A protein surface that mixes aromatic rings and prolines with charged side chains poses two problems at once: a binder has to shield nonpolar groups from water and compensate any polar ones it buries. Here that surface belonged to FMN reductase from Prauserella marina, and the binder was a two-helix, 74-residue miniprotein. All structures and binding outcomes were predictions, with no experiment behind them.

Target sequence: MTEDPPFGLVLYLTGGSSLGCVTSTRAIKVLGIGGSLREGSQSERALRVALAGAAEAGAHTTAITASGLDLPFFDAGVTDRSNKAIELIEAIREADGLIIGSPGYHGALSGLVKNALDYAEDLRSDRRPYLEGRAVGLVAVAFGWQAAVGTLNQLRTITHALRGWPTPLGGAVNSAEVKFDDIGGASEEKVVNTLRLIGRQVAEFAVAQGRV

Starting binder: MTEAQEERLEELEEMMDNLEEFIELQEERLEYYKPYENSDDPEDRKIYKNARRFLAYVIRLYDKYEEEYEELLK

A model of the two together, with the target as the first chain:
Amino acid sequence: MTEDPPFGLVLYLTGGSSLGCVTSTRAIKVLGIGGSLREGSQSERALRVALAGAAEAGAHTTAITASGLDLPFFDAGVTDRSNKAIELIEAIREADGLIIGSPGYHGALSGLVKNALDYAEDLRSDRRPYLEGRAVGLVAVAFGWQAAVGTLNQLRTITHALRGWPTPLGGAVNSAEVKFDDIGGASEEKVVNTLRLIGRQVAEFAVAQGRV
Amino acid sequence: MTEAQEERLEELEEMMDNLEEFIELQEERLEYYKPYENSDDPEDRKIYKNARRFLAYVIRLYDKYEEEYEELLK
């Protein structure tokens, strides 16, 4: 019945642009998933740099990290989900895009991050099952370039298997060369710029995909 | 060619390779939704229109990166 309002041009009047958005679509929701159980891990910090890029592009960002990843092993036969699992499942359901950040362990993403992603199975009957219709930014932090790239490639494979749409740019971060601080920076400015661009791509793909 | 330019070329190559794969997926998605184009359900028609628009967007993004790539090689 009621159509979504047409896209308005959101103009800020600083610099003399005309004011006027009749209505806007809701902000793009971007969910970060990643890190380790320890708060402030390097992979969590890298993830948050990419989330900042999505926020700069206008997305509303949230993150499930640290204790939020402390989930039972995924079991497809169990329907009595913990509160944290319910929160994760609902956050994925509502997300227009995701950013996934993982450390690289033994040639792969962490078991912790993989377990969180397995909960996407609970969306199997949704109109958008699993991660379908969602742009996904991917960040791998590992010691050594081959480990970082290998982990990133596995994240891409998993994302495709879950029907998500990985952004063209992925983040392979070599922790032998890069350290992240707790305020959104890193020892290599180009890495920060790349991660922020990944976040921007997530927001832009989500807009391009899902907007009327 | 500077080190910064070489790094950008590598980024563009990565993005273009990934976009080629992505374009193929979006072409398959658009074909899957072809029967929705004339559905009586306006939500189905929206799905098809959005898939078509998104494919066009991804192709334009690829073309933009390809132009930048060629300019850097000059």

Substitutions were made in the binder, always on the best design so far, called the parent sequence. Only improvements were carried forward.

## Variant 1

The substitutions p.Glu43Arg, p.Ile47Lys and p.Tyr65Ala changed two neighbours of target Arg127 and a hydrogen-bond partner of target Gln201. Predicted binding was far weaker than in the parent sequence, and no reliable pose emerged. Charge repulsion or the lost hydrogen bond may have contributed.

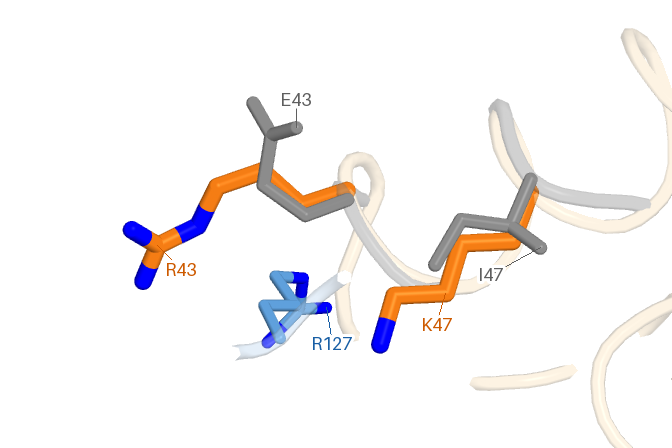
Substitutions p.Ile47Lys and p.Glu43Arg overlaid on the parent pose near target Arg127, with old side chains gray, new ones orange and target residues blue. Here and below, any dashes link polar atoms that lie close in one sampled model; the text goes by what most predictions agree on, which may be fewer bonds.

## Variant 2

Before p.Asn18Tyr and p.Leu19Val, both residues lay against target Pro168, and the asparagine hydrogen-bonded to its backbone and to target Arg156. Set against the parent sequence, this was a far weaker predicted binder. Its placement was uncertain, perhaps because tyrosine crowded a snug polar site.

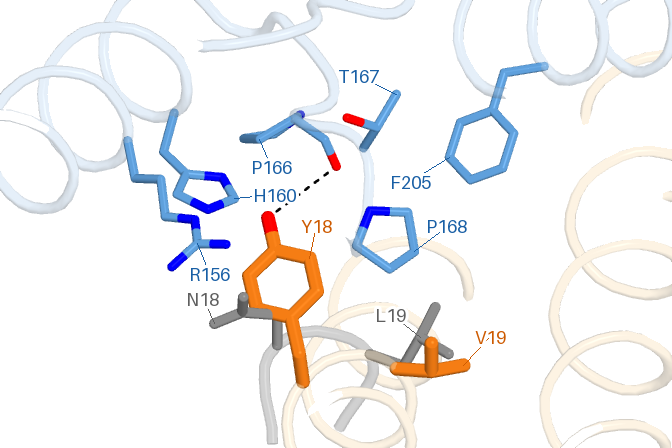
Substitutions p.Asn18Tyr and p.Leu19Val near target Arg156 and Pro168.

## Variant 3

With p.Lys46Ala, the binder lost a lysine that grazed target Asp4 and Val212. It was expected to bind about as avidly as the parent sequence. Alanine made no lasting contact, suggesting that the lysine had added little.

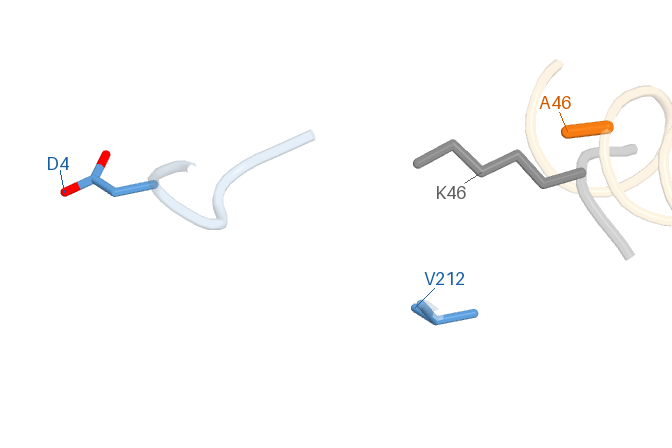
Substitution p.Lys46Ala with target Asp4 and Val212.

## Variant 4

The pair p.Leu19His and p.Phe22Arg replaced residues covering target Pro168, Trp165 and Phe205. Modelled binding was far weaker than in the parent sequence, without a dependable pose. Polar replacements probably suited this nonpolar patch poorly.

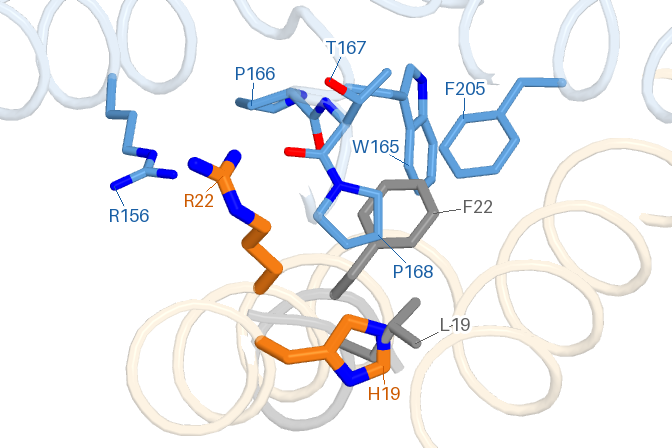
Substitutions p.Phe22Arg and p.Leu19His near target Trp165, Pro168 and Phe205.

## Variant 5

This variant combined p.Phe54Asn, p.Leu61Ala and p.Tyr65His. On the target, the phenylalanine had touched Trp165, Phe205, Ala208 and Gln209, the leucine Phe205, and the tyrosine Gln201. The result was a much weaker predicted binder than the parent sequence. No clear pose formed, plausibly for lack of hydrophobic bulk.

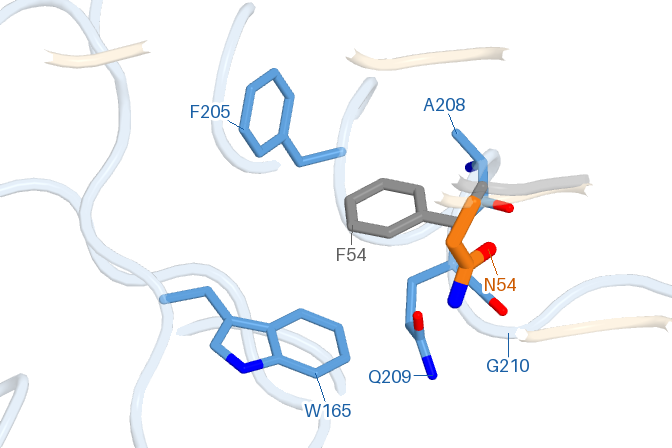
Substitution p.Phe54Asn overlaid on the parent pose, with target Trp165, Phe205, Ala208 and Gln209.

## Variant 6

The substitutions p.Met15Ile, p.Phe22Leu and p.Arg53Leu altered, respectively, contacts with target Pro168 and Leu169, with Trp165 and Phe205, and faintly with Ala208 through Arg211. The binder was expected to bind less avidly than the parent sequence. It could not be placed reliably, hinting that shape mattered alongside hydrophobicity.

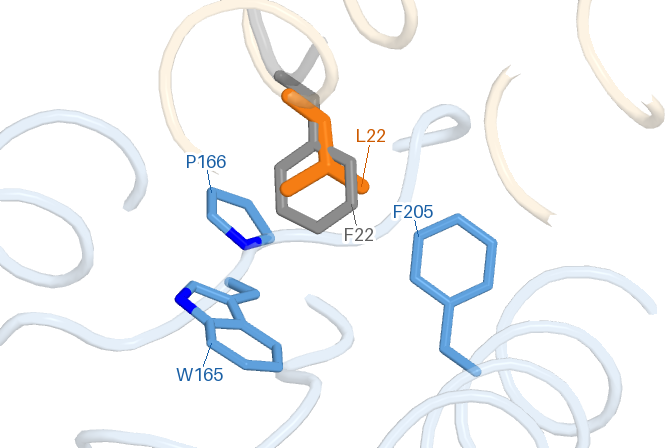
Substitution p.Phe22Leu overlaid on the parent pose, with target Trp165, Pro166 and Phe205.

## Variant 7

The glutamate replaced in p.Glu21His had only brushed target His160. Predicted binding was about as strong as in the parent sequence. The histidine's contact was equally slight, which probably explained the tolerance.

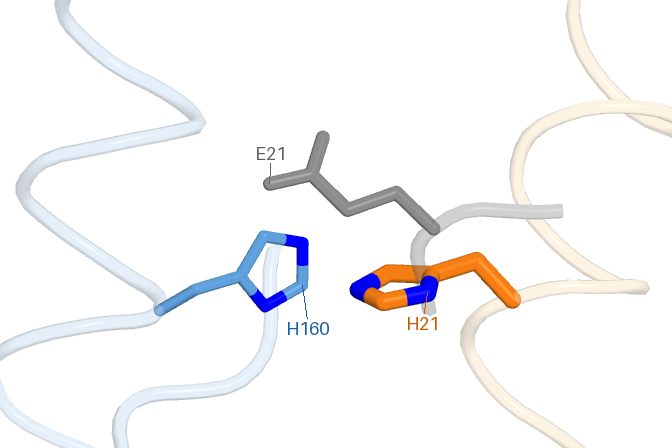
Substitution p.Glu21His beside target His160.

## Variant 8

Together, p.Met15Asn and p.Asn18Trp replaced the methionine on target Pro168 and Leu169 and the asparagine bonded to target Arg156 and Pro168. Against the parent sequence, this was a far weaker computed binder, with no settled pose. Lost packing, lost hydrogen bonds and tryptophan's bulk were all possible causes.

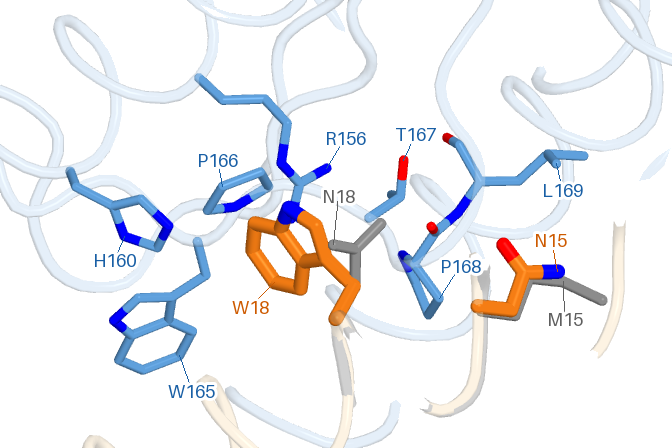
Substitutions p.Asn18Trp and p.Met15Asn overlaid on the parent pose, with target Arg156, Pro168 and Leu169.

## Variant 9

In p.Glu21Gln, p.Arg53Asp and p.Tyr57Ile, two marginal contacts changed along with a tyrosine resting on target Phe205 and Ala208. The binder was predicted to bind less avidly than the parent sequence. Its pose was unresolved, possibly because isoleucine could not replace the ring's broad surface.

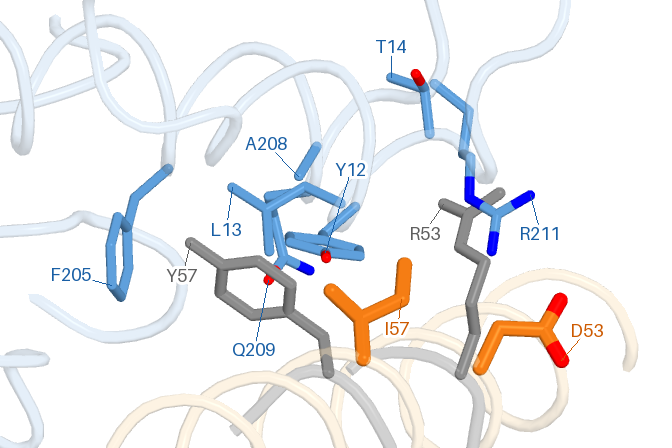
Substitutions p.Tyr57Ile and p.Arg53Asp near target Phe205, Ala208, Gln209 and Arg211.

## Variant 10

Before p.Glu21Trp and p.Arg29Lys, the glutamate skimmed target His160 and the arginine lay on target Trp165. Modelled binding was weaker than in the parent sequence. Tryptophan hardly reached His160, and lysine only grazed target Arg163. The binder shifted, likely at a cost: its Phe22 and Phe54 left target Phe205, and its Asp44 lost a salt bridge to target Arg127.

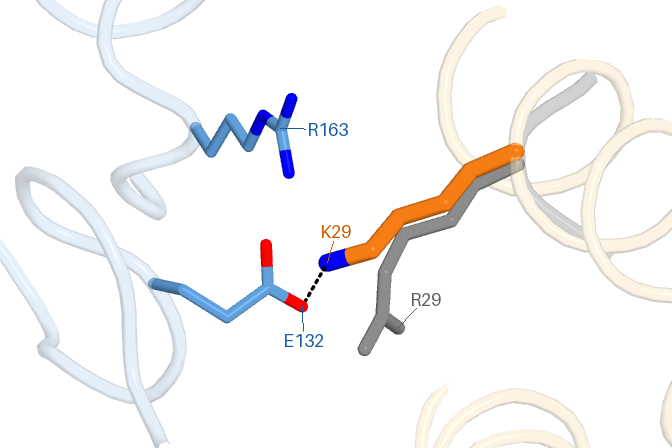
Substitution p.Arg29Lys near target Glu132 and Arg163, with the parent overlaid on the new pose.

## Variant 11

The substitution p.Leu25His replaced a leucine that scarcely reached target His160. Set against the parent sequence, this variant was a stronger predicted binder and was carried forward. Histidine packed against His160, and binder Phe22 gained contact with target Pro166. A flat, polar ring apparently fitted here better than leucine.

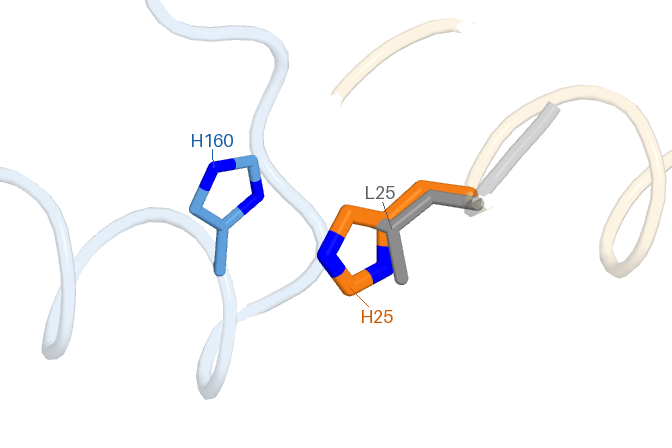
Substitution p.Leu25His beside target His160.

## Variant 12

Next, p.Met15Val, p.Glu21Leu and p.Leu61Phe changed residues on target Pro168 and Leu169, near His160, and on Phe205, respectively. The binder was expected to bind far less avidly than the parent sequence. No trustworthy pose emerged; valine may have been too short, or phenylalanine too large.

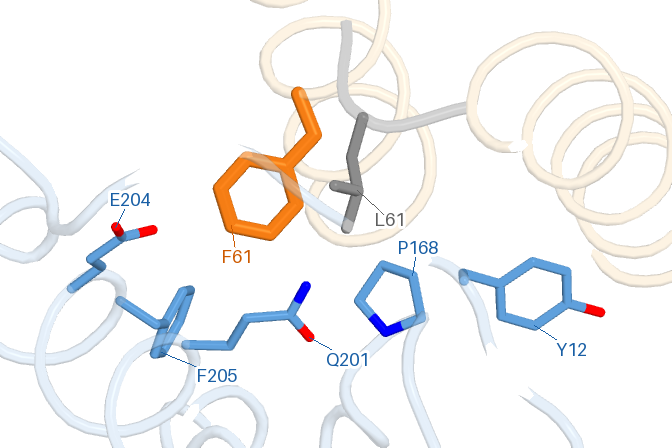
Substitution p.Leu61Phe near target Gln201, Glu204 and Phe205.

## Variant 13

The residues replaced by p.Glu7His and p.Arg29His had formed salt bridges with target Lys190 and Glu132, the arginine also touching target Trp165. Predicted binding was roughly as strong as in the parent sequence. Binder His7 brushed target Thr194, while binder His29 hydrogen-bonded to Glu132, so neither bridge seemed essential.

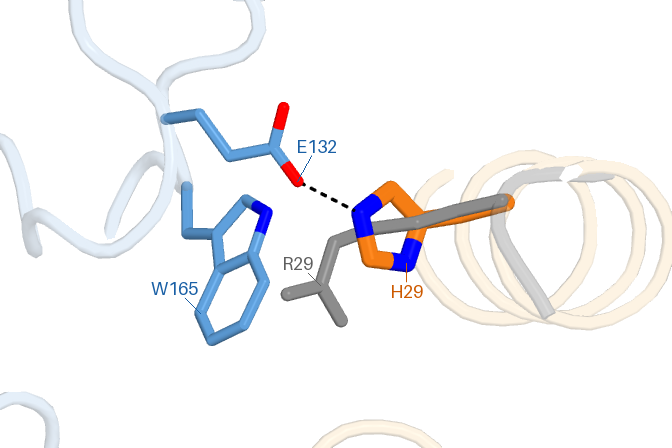
Substitution p.Arg29His with target Glu132 and Trp165.

## Variant 14

The pair p.Glu11Arg and p.Glu21Tyr replaced glutamates lightly touching target Leu169, Leu197 and His160. This was a weaker predicted binder than the parent sequence. Arginine packed against Leu169 and hydrogen-bonded to target Thr194, and tyrosine met His160. However, binder Tyr65 lost its hydrogen bond to target Gln201. These contacts did not clearly explain the decline.

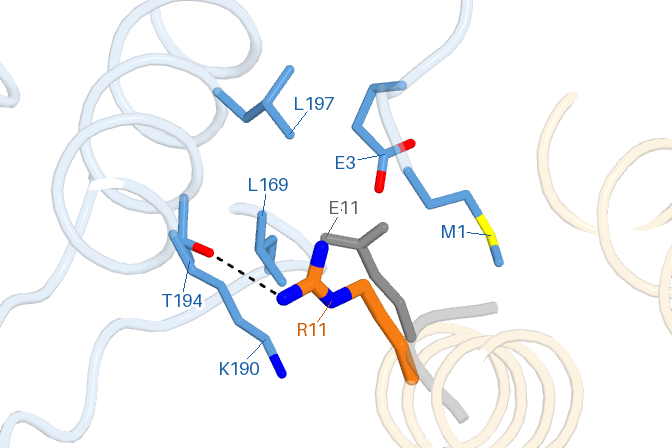
Substitution p.Glu11Arg near target Leu169, Lys190, Thr194 and Leu197.

## Variant 15

This variant carried p.Asn18His, p.Gln26Val and p.Arg52Ile. The asparagine had engaged target Arg156 and Pro168, the glutamine target Trp165, and the arginine nothing consistently. The binder was expected to bind far less avidly than the parent sequence. Histidine hydrogen-bonded to Arg156, and binder Arg53 reached target Val212. Losing the Pro168 backbone bond and the glutamine's packing probably outweighed these gains.

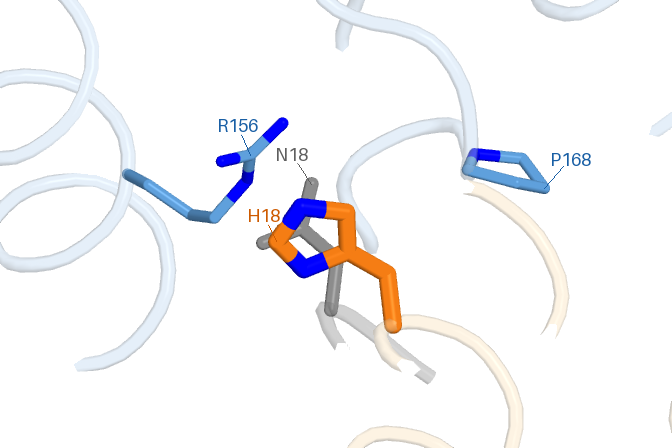
Substitution p.Asn18His with target Arg156 and Pro168.

## Variant 16

Before p.Leu19Tyr and p.Arg53Lys, the leucine sat on target Pro168 and the arginine grazed both ends of the target chain. Modelled binding was stronger than in the parent sequence, and both substitutions were kept. Tyrosine retained Pro168 and hydrogen-bonded to target Gln201, while lysine made no stable contact.

The pose shifted, pairing binder Glu21 with target Arg156 and extending binder Phe22 onto target Thr167 and Pro168. These gains apparently outweighed the lost links from binder Arg29 and Tyr65 to target Glu132 and Gln201, although neither substitution was tested alone.

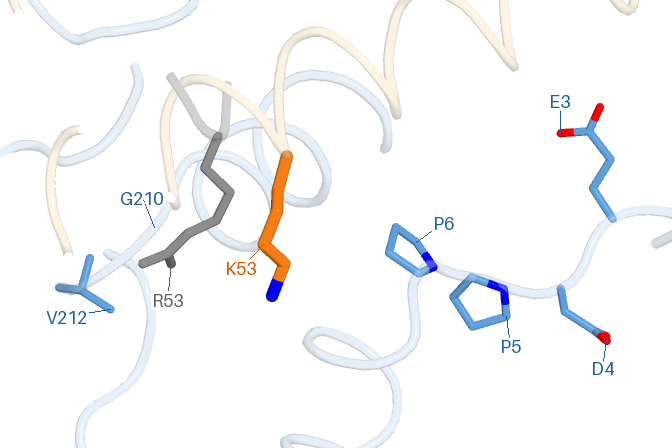
Substitution p.Arg53Lys near target Glu3, Pro5, Gly210 and Val212.

## Variant 17

The substitutions p.Glu43Asp, p.Ile47Arg and p.Glu71Ala changed residues that had no persistent target contact at this stage. The binder was predicted to bind more avidly than the parent sequence, and all three were retained. In a shifted pose, binder Asp43, Lys46 and Arg47 gathered on target Val212. Binder Lys46 also hydrogen-bonded to the target's Arg211 backbone, and binder Asn50 met target Gly210, while the alanine stayed unengaged. This hold on the target's tail may have offset placing Arg47 against the like-charged target Arg127.

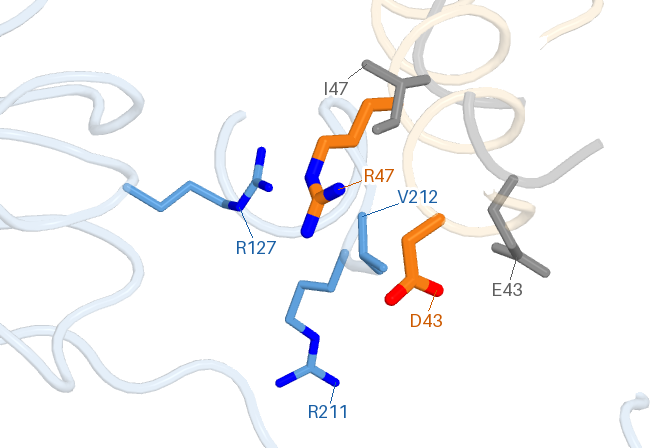
Substitutions p.Ile47Arg and p.Glu43Asp with target Arg127, Arg211 and Val212.

## Variant 18

The pair p.Tyr19Ser and p.Leu61Met replaced the tyrosine spanning target Pro168 and Gln201 and the leucine on target Phe205. Against the parent sequence, this was a far weaker predicted binder. Serine scarcely reached Pro168 and methionine found no regular partner, probably undermining the central packing. The binder moved, gaining contacts with target Arg156, Leu169 and Thr194 but losing others with target Trp165 and Arg127.

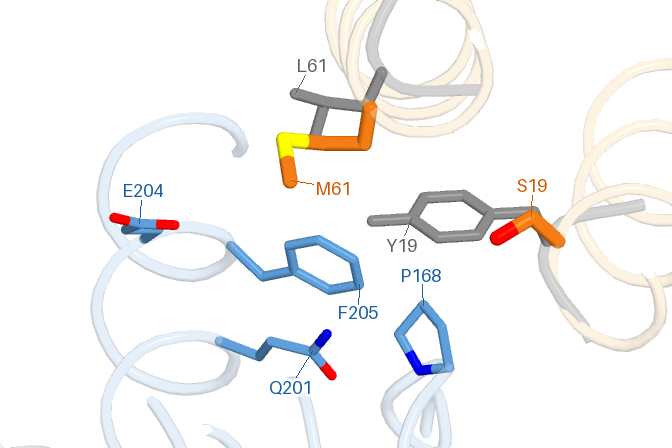
Substitutions p.Tyr19Ser and p.Leu61Met near target Pro168, Gln201 and Phe205.

## What the predictions favored

Variant 17 was the best design, predicted to bind far better than the start. It carried p.Leu19Tyr, p.Leu25His, p.Glu43Asp, p.Ile47Arg, p.Arg53Lys and p.Glu71Ala.

Final binder: MTEAQEERLEELEEMMDNYEEFIEHQEERLEYYKPYENSDDPDDRKRYKNARKFLAYVIRLYDKYEEEYEALLK

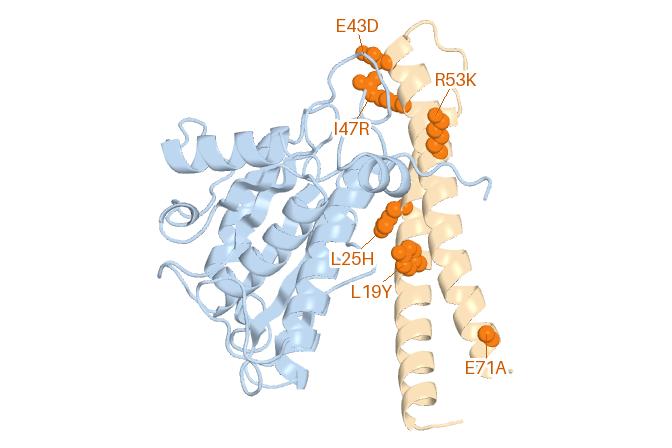
The final complex, with the target pale blue, the binder pale orange and side chains that differ from the start as orange spheres.

The predictions favored large nonpolar side chains over target Trp165, Pro168 and Phe205, supplied by binder Met15, Phe22, Phe54, Tyr57 and Leu61. Around these, they favored a compact Asn18 bonding to the target backbone, Tyr19 combining packing with a hydrogen bond, and a His25 ring against target His160. Acidic binder residues 21 and 44 paired with target arginines, while polar residues 43, 46, 47 and 50 held the target's tail.

The changes to avoid were rings at binder position 18, shorter side chains at 15, loss of the aromatics at 19, 22, 54 or 57, and replacement of Leu61. Each was tested only alongside other substitutions, so its individual cost remained an inference.